The target was an HTH hxlR-type domain-containing protein from Actinomycetes.

Target sequence: MGLVRDVLARVGDKWTVLVITTLGDGPLRFTALHERIAGVSQRMLSQTLRSLTRDGLITRTAYAEVPPRVEYELTPLGRSLSDTVTHVVRWVQAHQIEIVHNREVFDGAGSAAP

Starting nanobody, numbered sequentially along its chain: QVQLVESGGGLVQAGGSLRLSCTASGRTLDILIVAWFRQAPGKERDRVSAIILIFDETWYHDSVKGRFTISRDNAKNTVYLQMNSLKPEDTAVYYCAASETLSGISESKMEYWGQGTQVTVSS

All structures and binding effects described here were computed, and none was measured.

Step 1 made E57H in CDR2, where Glu57 lay against the target's Leu18, Ile37 and Ala38 and hydrogen-bonded to the Ala38 backbone. The prediction was that E57H strengthened binding, and the variant became the incumbent. His57 kept those neighbours without the hydrogen bond, so this nonpolar patch may have preferred a ring to a carboxylate.

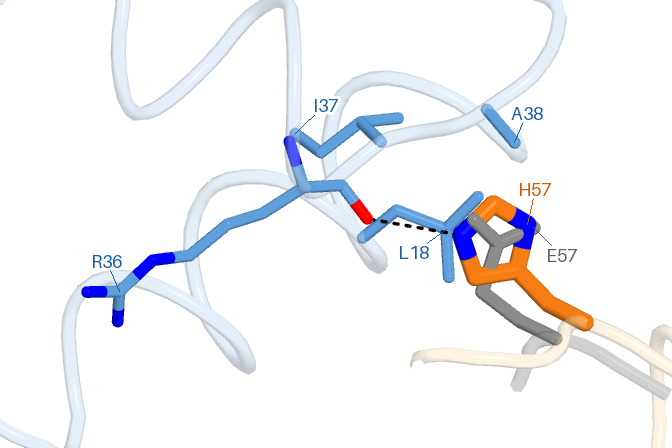
E57H beside target Leu18, Arg36, Ile37 and Ala38, with the old side chain gray, the new one orange and target residues blue. The close-ups each come from a single predicted structure, whose polar contacts are dashed; a bond that most other predictions lack is treated as absent in the text.

Step 2 altered the binder by L29W, F55H and G104A. Leu29's backbone had bonded to target Gln93, Phe55 had covered target Lys14, Val17 and Leu18, and Gly104 had grazed target Thr21 and Asp25. The predicted grip loosened greatly, and the incumbent stayed. The variant could not be placed reliably; a more polar ring at 55 was one possible cause.

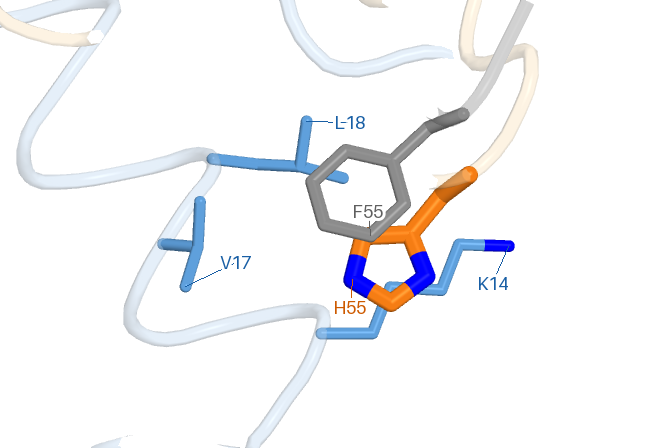
F55H with target Lys14, Val17 and Leu18.

Step 3 combined D30Q, L102I and S106A. Asp30's backbone had bonded to target Arg90, Leu102 had engaged target Thr21, Ser82 and Val85, and Ser106 had bonded to target Asp25. Upon these mutations, the modelled complex formed less readily, and they were dropped. Gln30 only brushed target Gln93, Ile102 lost the Ser82 bond, and Ala106 lacked the hydroxyl that had held Asp25. The binder's Lys109 also lost its salt bridge to Asp25, suggesting a cumulative polar cost.

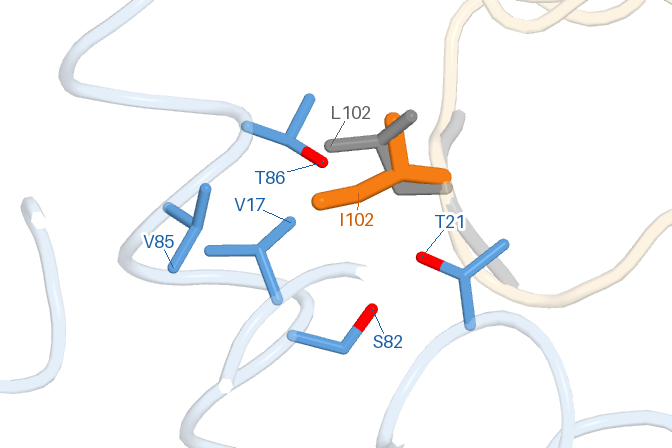
L102I among target Thr21, Ser82, Val85 and Thr86.

Step 4 brought L29S, L32V and S99A. Leu29 had its backbone bond to target Gln93, Leu32 skimmed the target helix around Arg90, and Ser99 had no lasting contact. The mutations were expected to strengthen binding and were carried forward. Ser29 kept the bond and settled against target Gln93 and Ala94, while Val32 and Asp30 leaned on Arg90. Backbone bonds shifted too: Ile31 gained Gln93, Asp30 lost Arg90, and Leu102 exchanged target Thr21 for Thr86. Smaller side chains probably let CDR1 sit closer.

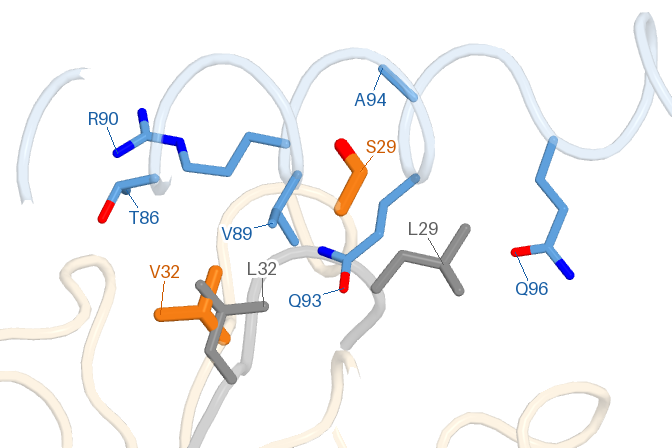
L29S and L32V facing target Arg90, Gln93 and Ala94.

Step 5 introduced W59Y, L102V and K109T. Trp59 had rested on target Arg36, Leu102 on target Val85, and Lys109 had held target Gly24 and Asp25. The binder's computed grip became much looser, so the incumbent stood. Tyr59 added a bond to target Thr22, but Val102 traded target Ser82 for Thr21, and Thr109 made no stable contact. Losing the lysine's salt bridge may have mattered, although the binder's Arg47 now paired with Asp25.

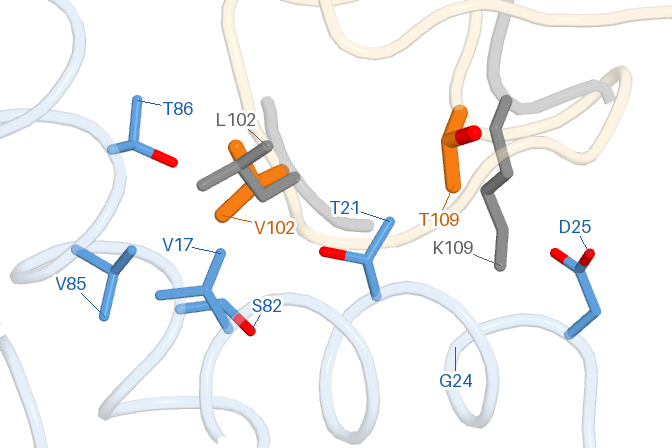
L102V and K109T with target Thr21, Gly24, Asp25 and Val85.

Step 6 tried F55K, L102Y and G104Q. Phe55 had covered target Lys14, Val17 and Leu18, Leu102 had met target Ser82, Val85 and Thr86, and Gly104 had lain near target Asp25. With these mutations, the complex was predicted to form far less readily, and none was kept. No dependable pose emerged, so repulsion from Lys14 and crowding in CDR3 remained conjectures.

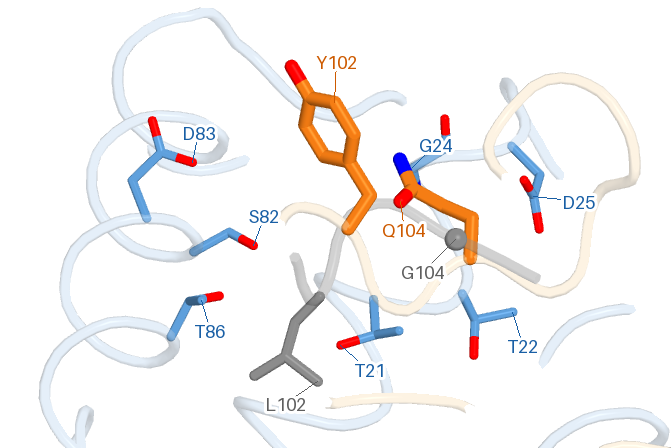
L102Y and G104Q laid onto the incumbent's pose, near target Thr21, Asp25, Ser82 and Thr86.

Step 7 made I54V, E100I and I105L. Ile54 had touched target Val89, Glu100 had hardly reached target Thr86 and Arg90, and Ile105's backbone had bonded to target Asp25. The calculation suggested stronger binding, and this became the incumbent. Val54 and Leu105 preserved their contacts, Ile100 gained a backbone bond to Arg90, and Leu102 regained target Thr21. The binder's Arg47 also no longer sat near target Arg36. CDR3 may have seated better, though no mutation could be credited alone.

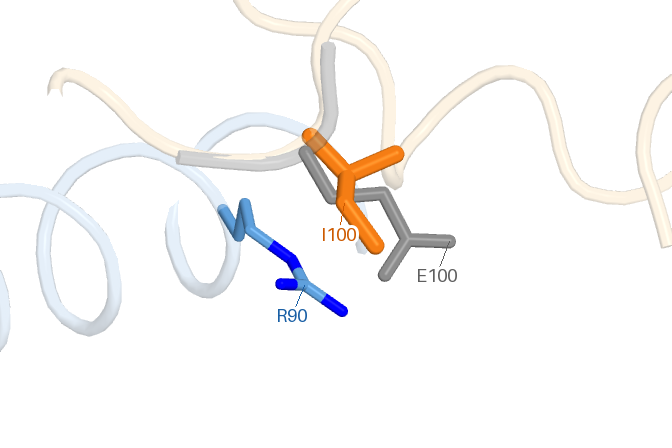
E100I beside target Arg90.

Step 8 changed the binder by I52S, L102G and L105Q. Ile52 had brushed target Leu18 and Thr21, Leu102 had rested on target Val85 amid backbone bonds, and Leu105 had bonded to target Asp25. The modelled grip slackened sharply, and the set was discarded. The binding geometry was uncertain, but stripping away so much hydrophobic surface was a plausible cause.

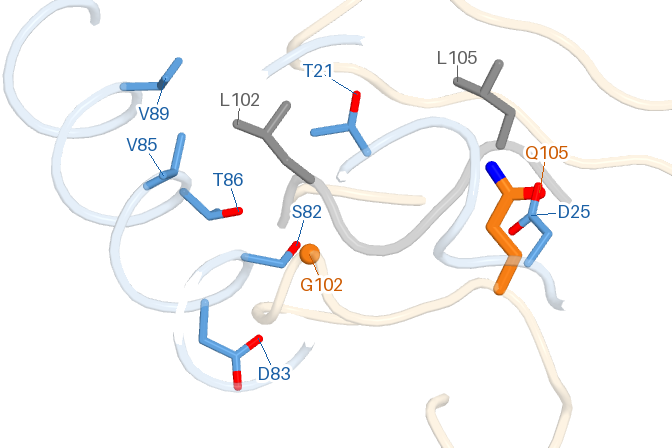
L102G and L105Q with target Thr21, Asp25, Ser82 and Val85.

Step 9 combined V54I, L102F and G104H. Val54 had touched target Val89, Leu102 had engaged target Thr21, Ser82, Val85 and Thr86, and Gly104 had skirted target Gly24. Upon mutation, the computed complex formed much less readily, leaving the incumbent in place. Ile54 kept its contact, Phe102 additionally reached target Val17 and Val89, and His104 bonded to Gly24. However, the Ser82 bond vanished, as did Ser106's side-chain bond to target Asp25, so the added bulk perhaps displaced the loop.

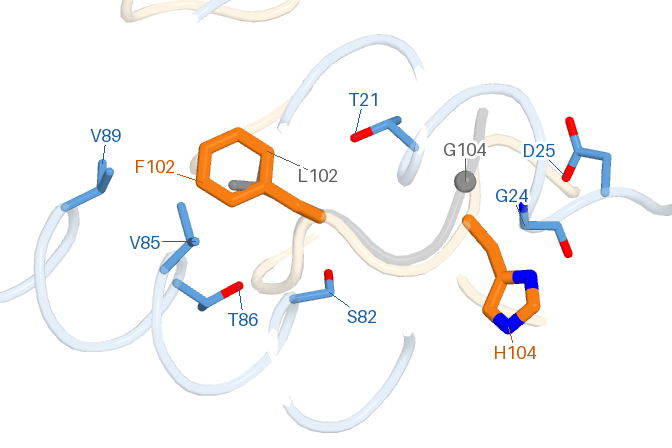
L102F and G104H among target Gly24, Asp25, Val85 and Val89.

Step 10 tried D30K, F55G and S103E. Asp30 had formed a salt bridge with target Arg90, Phe55 had covered the patch around target Val17, and Ser103 had hovered near target Asp25 and Asp83. Binding was predicted to weaken greatly, and the mutations were dropped. Without a trustworthy pose, I could only suspect the missing ring and the like charges placed near Arg90 and the aspartates.

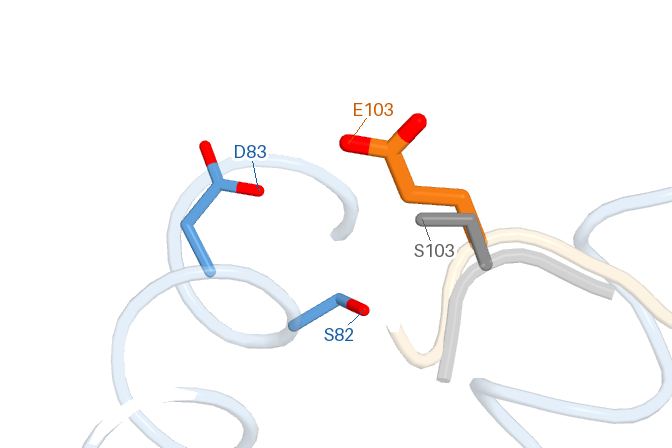
S103E near target Ser82 and Asp83.

Step 11 altered the binder by S29F, V32L and A99K. Ser29 had fitted against target Gln93 and Ala94, Val32 against target Arg90, and Ala99 had no regular partner. The expected grip was far looser, and the incumbent remained. Phe29 and Leu32 made only glancing contacts, Lys99 found no partner, and Lys109 lost its bridge to target Asp25. This fitted the idea that CDR1 needed compact residues.

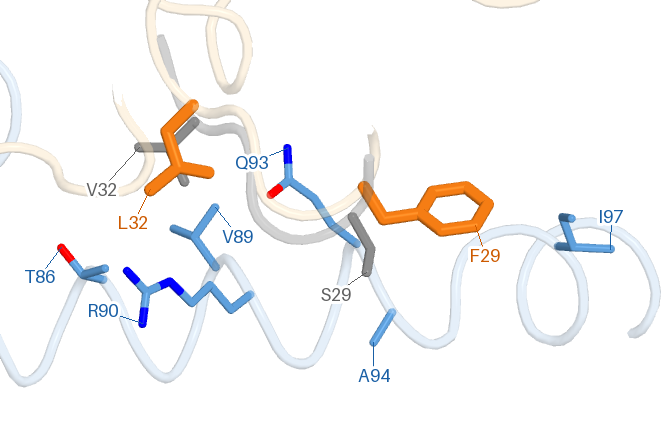
S29F and V32L facing target Arg90, Gln93, Ala94 and Ile97.

Step 12 grouped V32L with L53F and E111D. Val32 had leaned on target Arg90, Leu53 had grazed target Gln93, and Glu111 had no persistent contact. After these mutations, the modelled complex formed less readily, and they were set aside. Leu32 moved onto target Thr86 and Val89 and Asp30 lost its Arg90 salt bridge, while Phe53 and Asp111 added nothing. The longer leucine may have shifted CDR1.

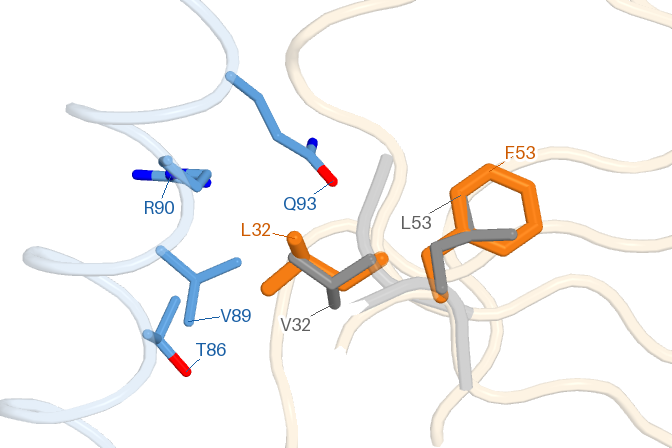
V32L and L53F with target Thr86, Val89, Arg90 and Gln93.

Step 13 made L105T alone, where Leu105's backbone had bonded to target Asp25. The prediction left binding about unchanged, and the incumbent was retained. Thr105 made the same bond, which presumably depended little on the side chain.

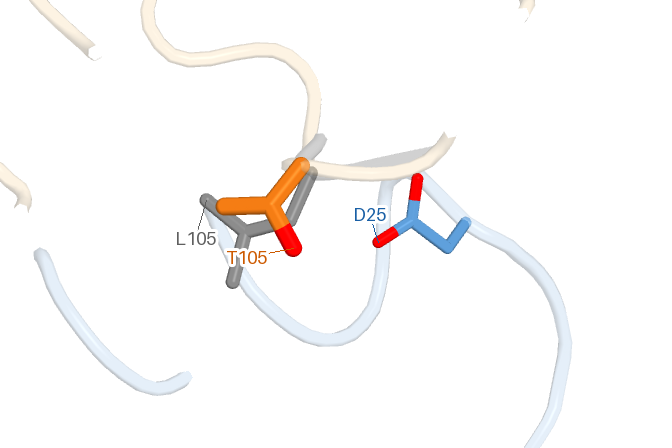
L105T beside target Asp25.

Step 14 changed the binder by F55Y, at the ring covering target Lys14, Val17 and Leu18. Its computed grip stayed roughly as it was, and Phe55 was kept. Tyr55 held Lys14 and Val17 but not Leu18, and Leu102 lost its bond to target Thr21. Either large aromatic ring apparently served.

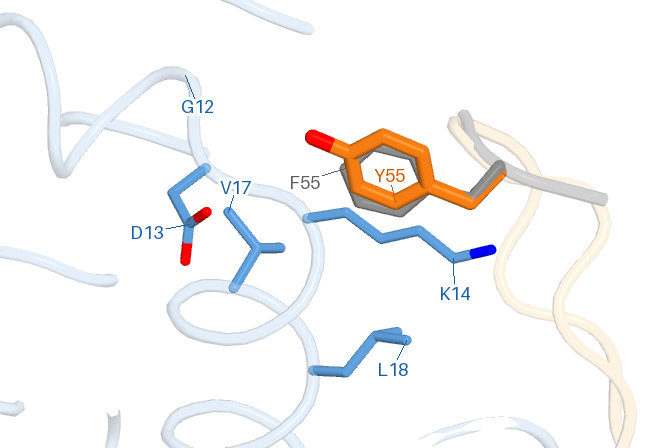
F55Y with target Asp13, Lys14, Val17 and Leu18.

Step 15 brought H57D, I100G and L102F. His57 had touched target Leu18, Ile37 and Ala38, Ile100 had bonded to target Arg90, and Leu102 had rested on target Val85. Upon these mutations, the predicted complex formed less readily, and the incumbent stood. Gly100 kept its backbone bond and Phe102 spread further but lost target Thr21. Asp57 retained only Leu18, and Asp30's bridge to Arg90 broke. These losses seemingly outweighed the extra packing.

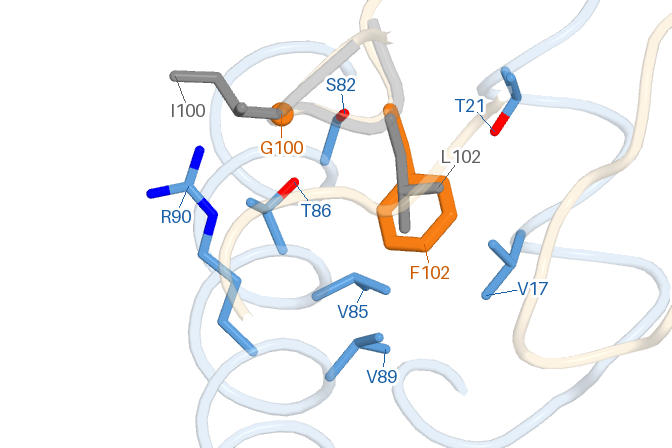
L102F and I100G among target Val17, Val85, Val89 and Arg90.

Step 16 tried I31V, F55L and I100Q. The backbones of Ile31 and Ile100 had bonded to target Gln93 and Arg90 respectively, and Phe55 had spanned target Lys14, Val17 and Leu18. Binding was expected to weaken, so none was adopted. The backbone bonds survived, but Leu55 fell short of Lys14, making the lost ring my main suspect.

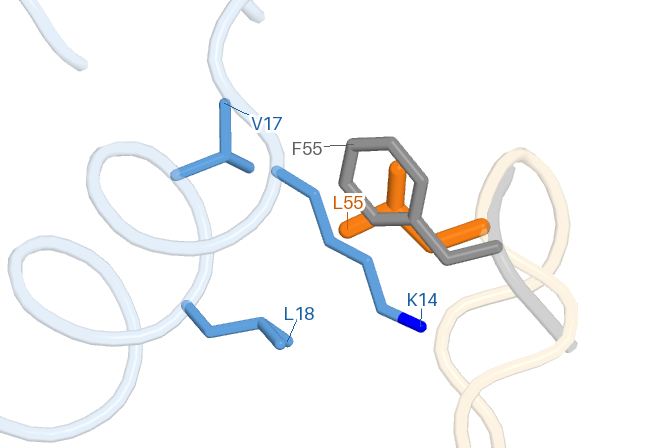
F55L beside target Lys14, Val17 and Leu18.

Step 17 introduced S29K, F55Y and G104Q. Ser29 had met target Gln93 and Ala94, Phe55 the patch around target Val17, and Gly104 had skimmed target Thr21, Gly24 and Asp25. The modelled grip loosened markedly, and the incumbent stayed. Lys29 and Tyr55 preserved their contacts, but CDR3 lost hydrogen bonds to target Gly24, Asp25 and Ser82. Since F55Y alone had been neutral, Gln104 seemed a likelier cause, though Lys29 could not be excluded.

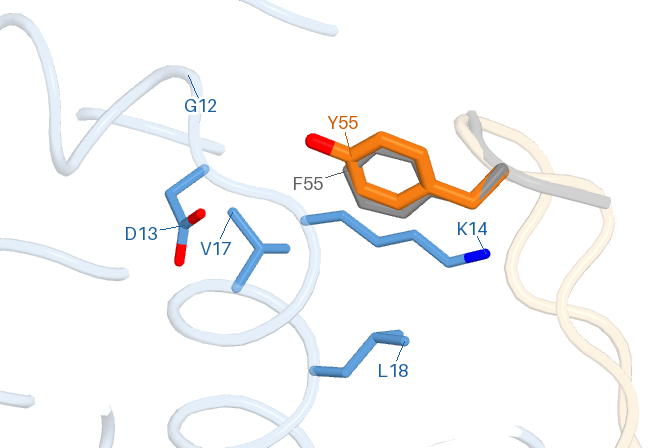
F55Y near target Gly12, Lys14, Val17 and Leu18.

Step 18 combined V32A, S103R and S106T. Val32 had pressed on target Arg90, Ser103 had lightly touched target Asp83 and its surroundings, and Ser106 had bonded to target Asp25. With these mutations, the computed complex formed less readily, and they were dropped. Arg103 gained a salt bridge to Asp83 and Thr106 held Asp25, but Ala32 and Asp30 lost their hold on Arg90. Alanine was perhaps too small to support that arrangement.

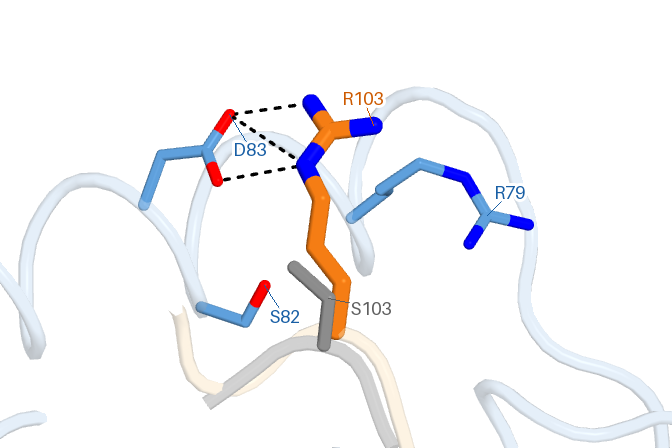
S103R with target Arg79, Ser82 and Asp83.

The best design was the incumbent from step 7, carrying L29S, L32V, I54V, E57H, S99A, E100I and I105L. It was predicted to bind far better than the starting nanobody, with a confidently modelled interface.

Final sequence: QVQLVESGGGLVQAGGSLRLSCTASGRTSDIVIVAWFRQAPGKERDRVSAIILVFDHTWYHDSVKGRFTISRDNAKNTVYLQMNSLKPEDTAVYYCAAAITLSGLSESKMEYWGQGTQVTVSS

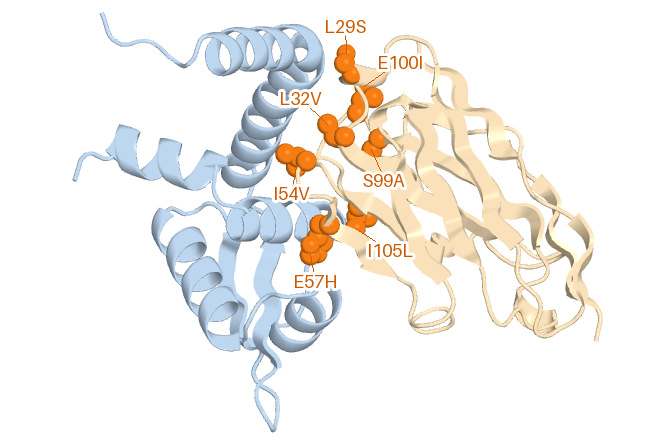
The final complex, with the target pale blue, the binder pale orange and side chains that differ from the start as orange spheres.

Overall, the predictions favored a compact CDR1 against the target's Arg90, Gln93 and Ala94: serine at 29, aspartate at 30 for the salt bridge, a backbone bond from 31, and valine at 32 over leucine or alanine. In CDR2 they favored phenylalanine or tyrosine at 55 over target Lys14 and Val17, and histidine rather than an acid at 57, flanked by Val54 on target Val89 and Trp59 on target Arg36.

In CDR3 the favored design had Leu102 on target Val85, backbone bonds from positions 100, 102 and 105, glycine at 104, and a hydroxyl at 106 with lysine at 109 to hold target Asp25. Position 105 tolerated threonine. Most of these preferences were inferred from grouped mutations. With that caveat, the predictions argued against removing the ring at 55, replacing Leu102, enlarging Gly104, or gaining new contacts at the expense of those with the target's Asp25 and Arg90.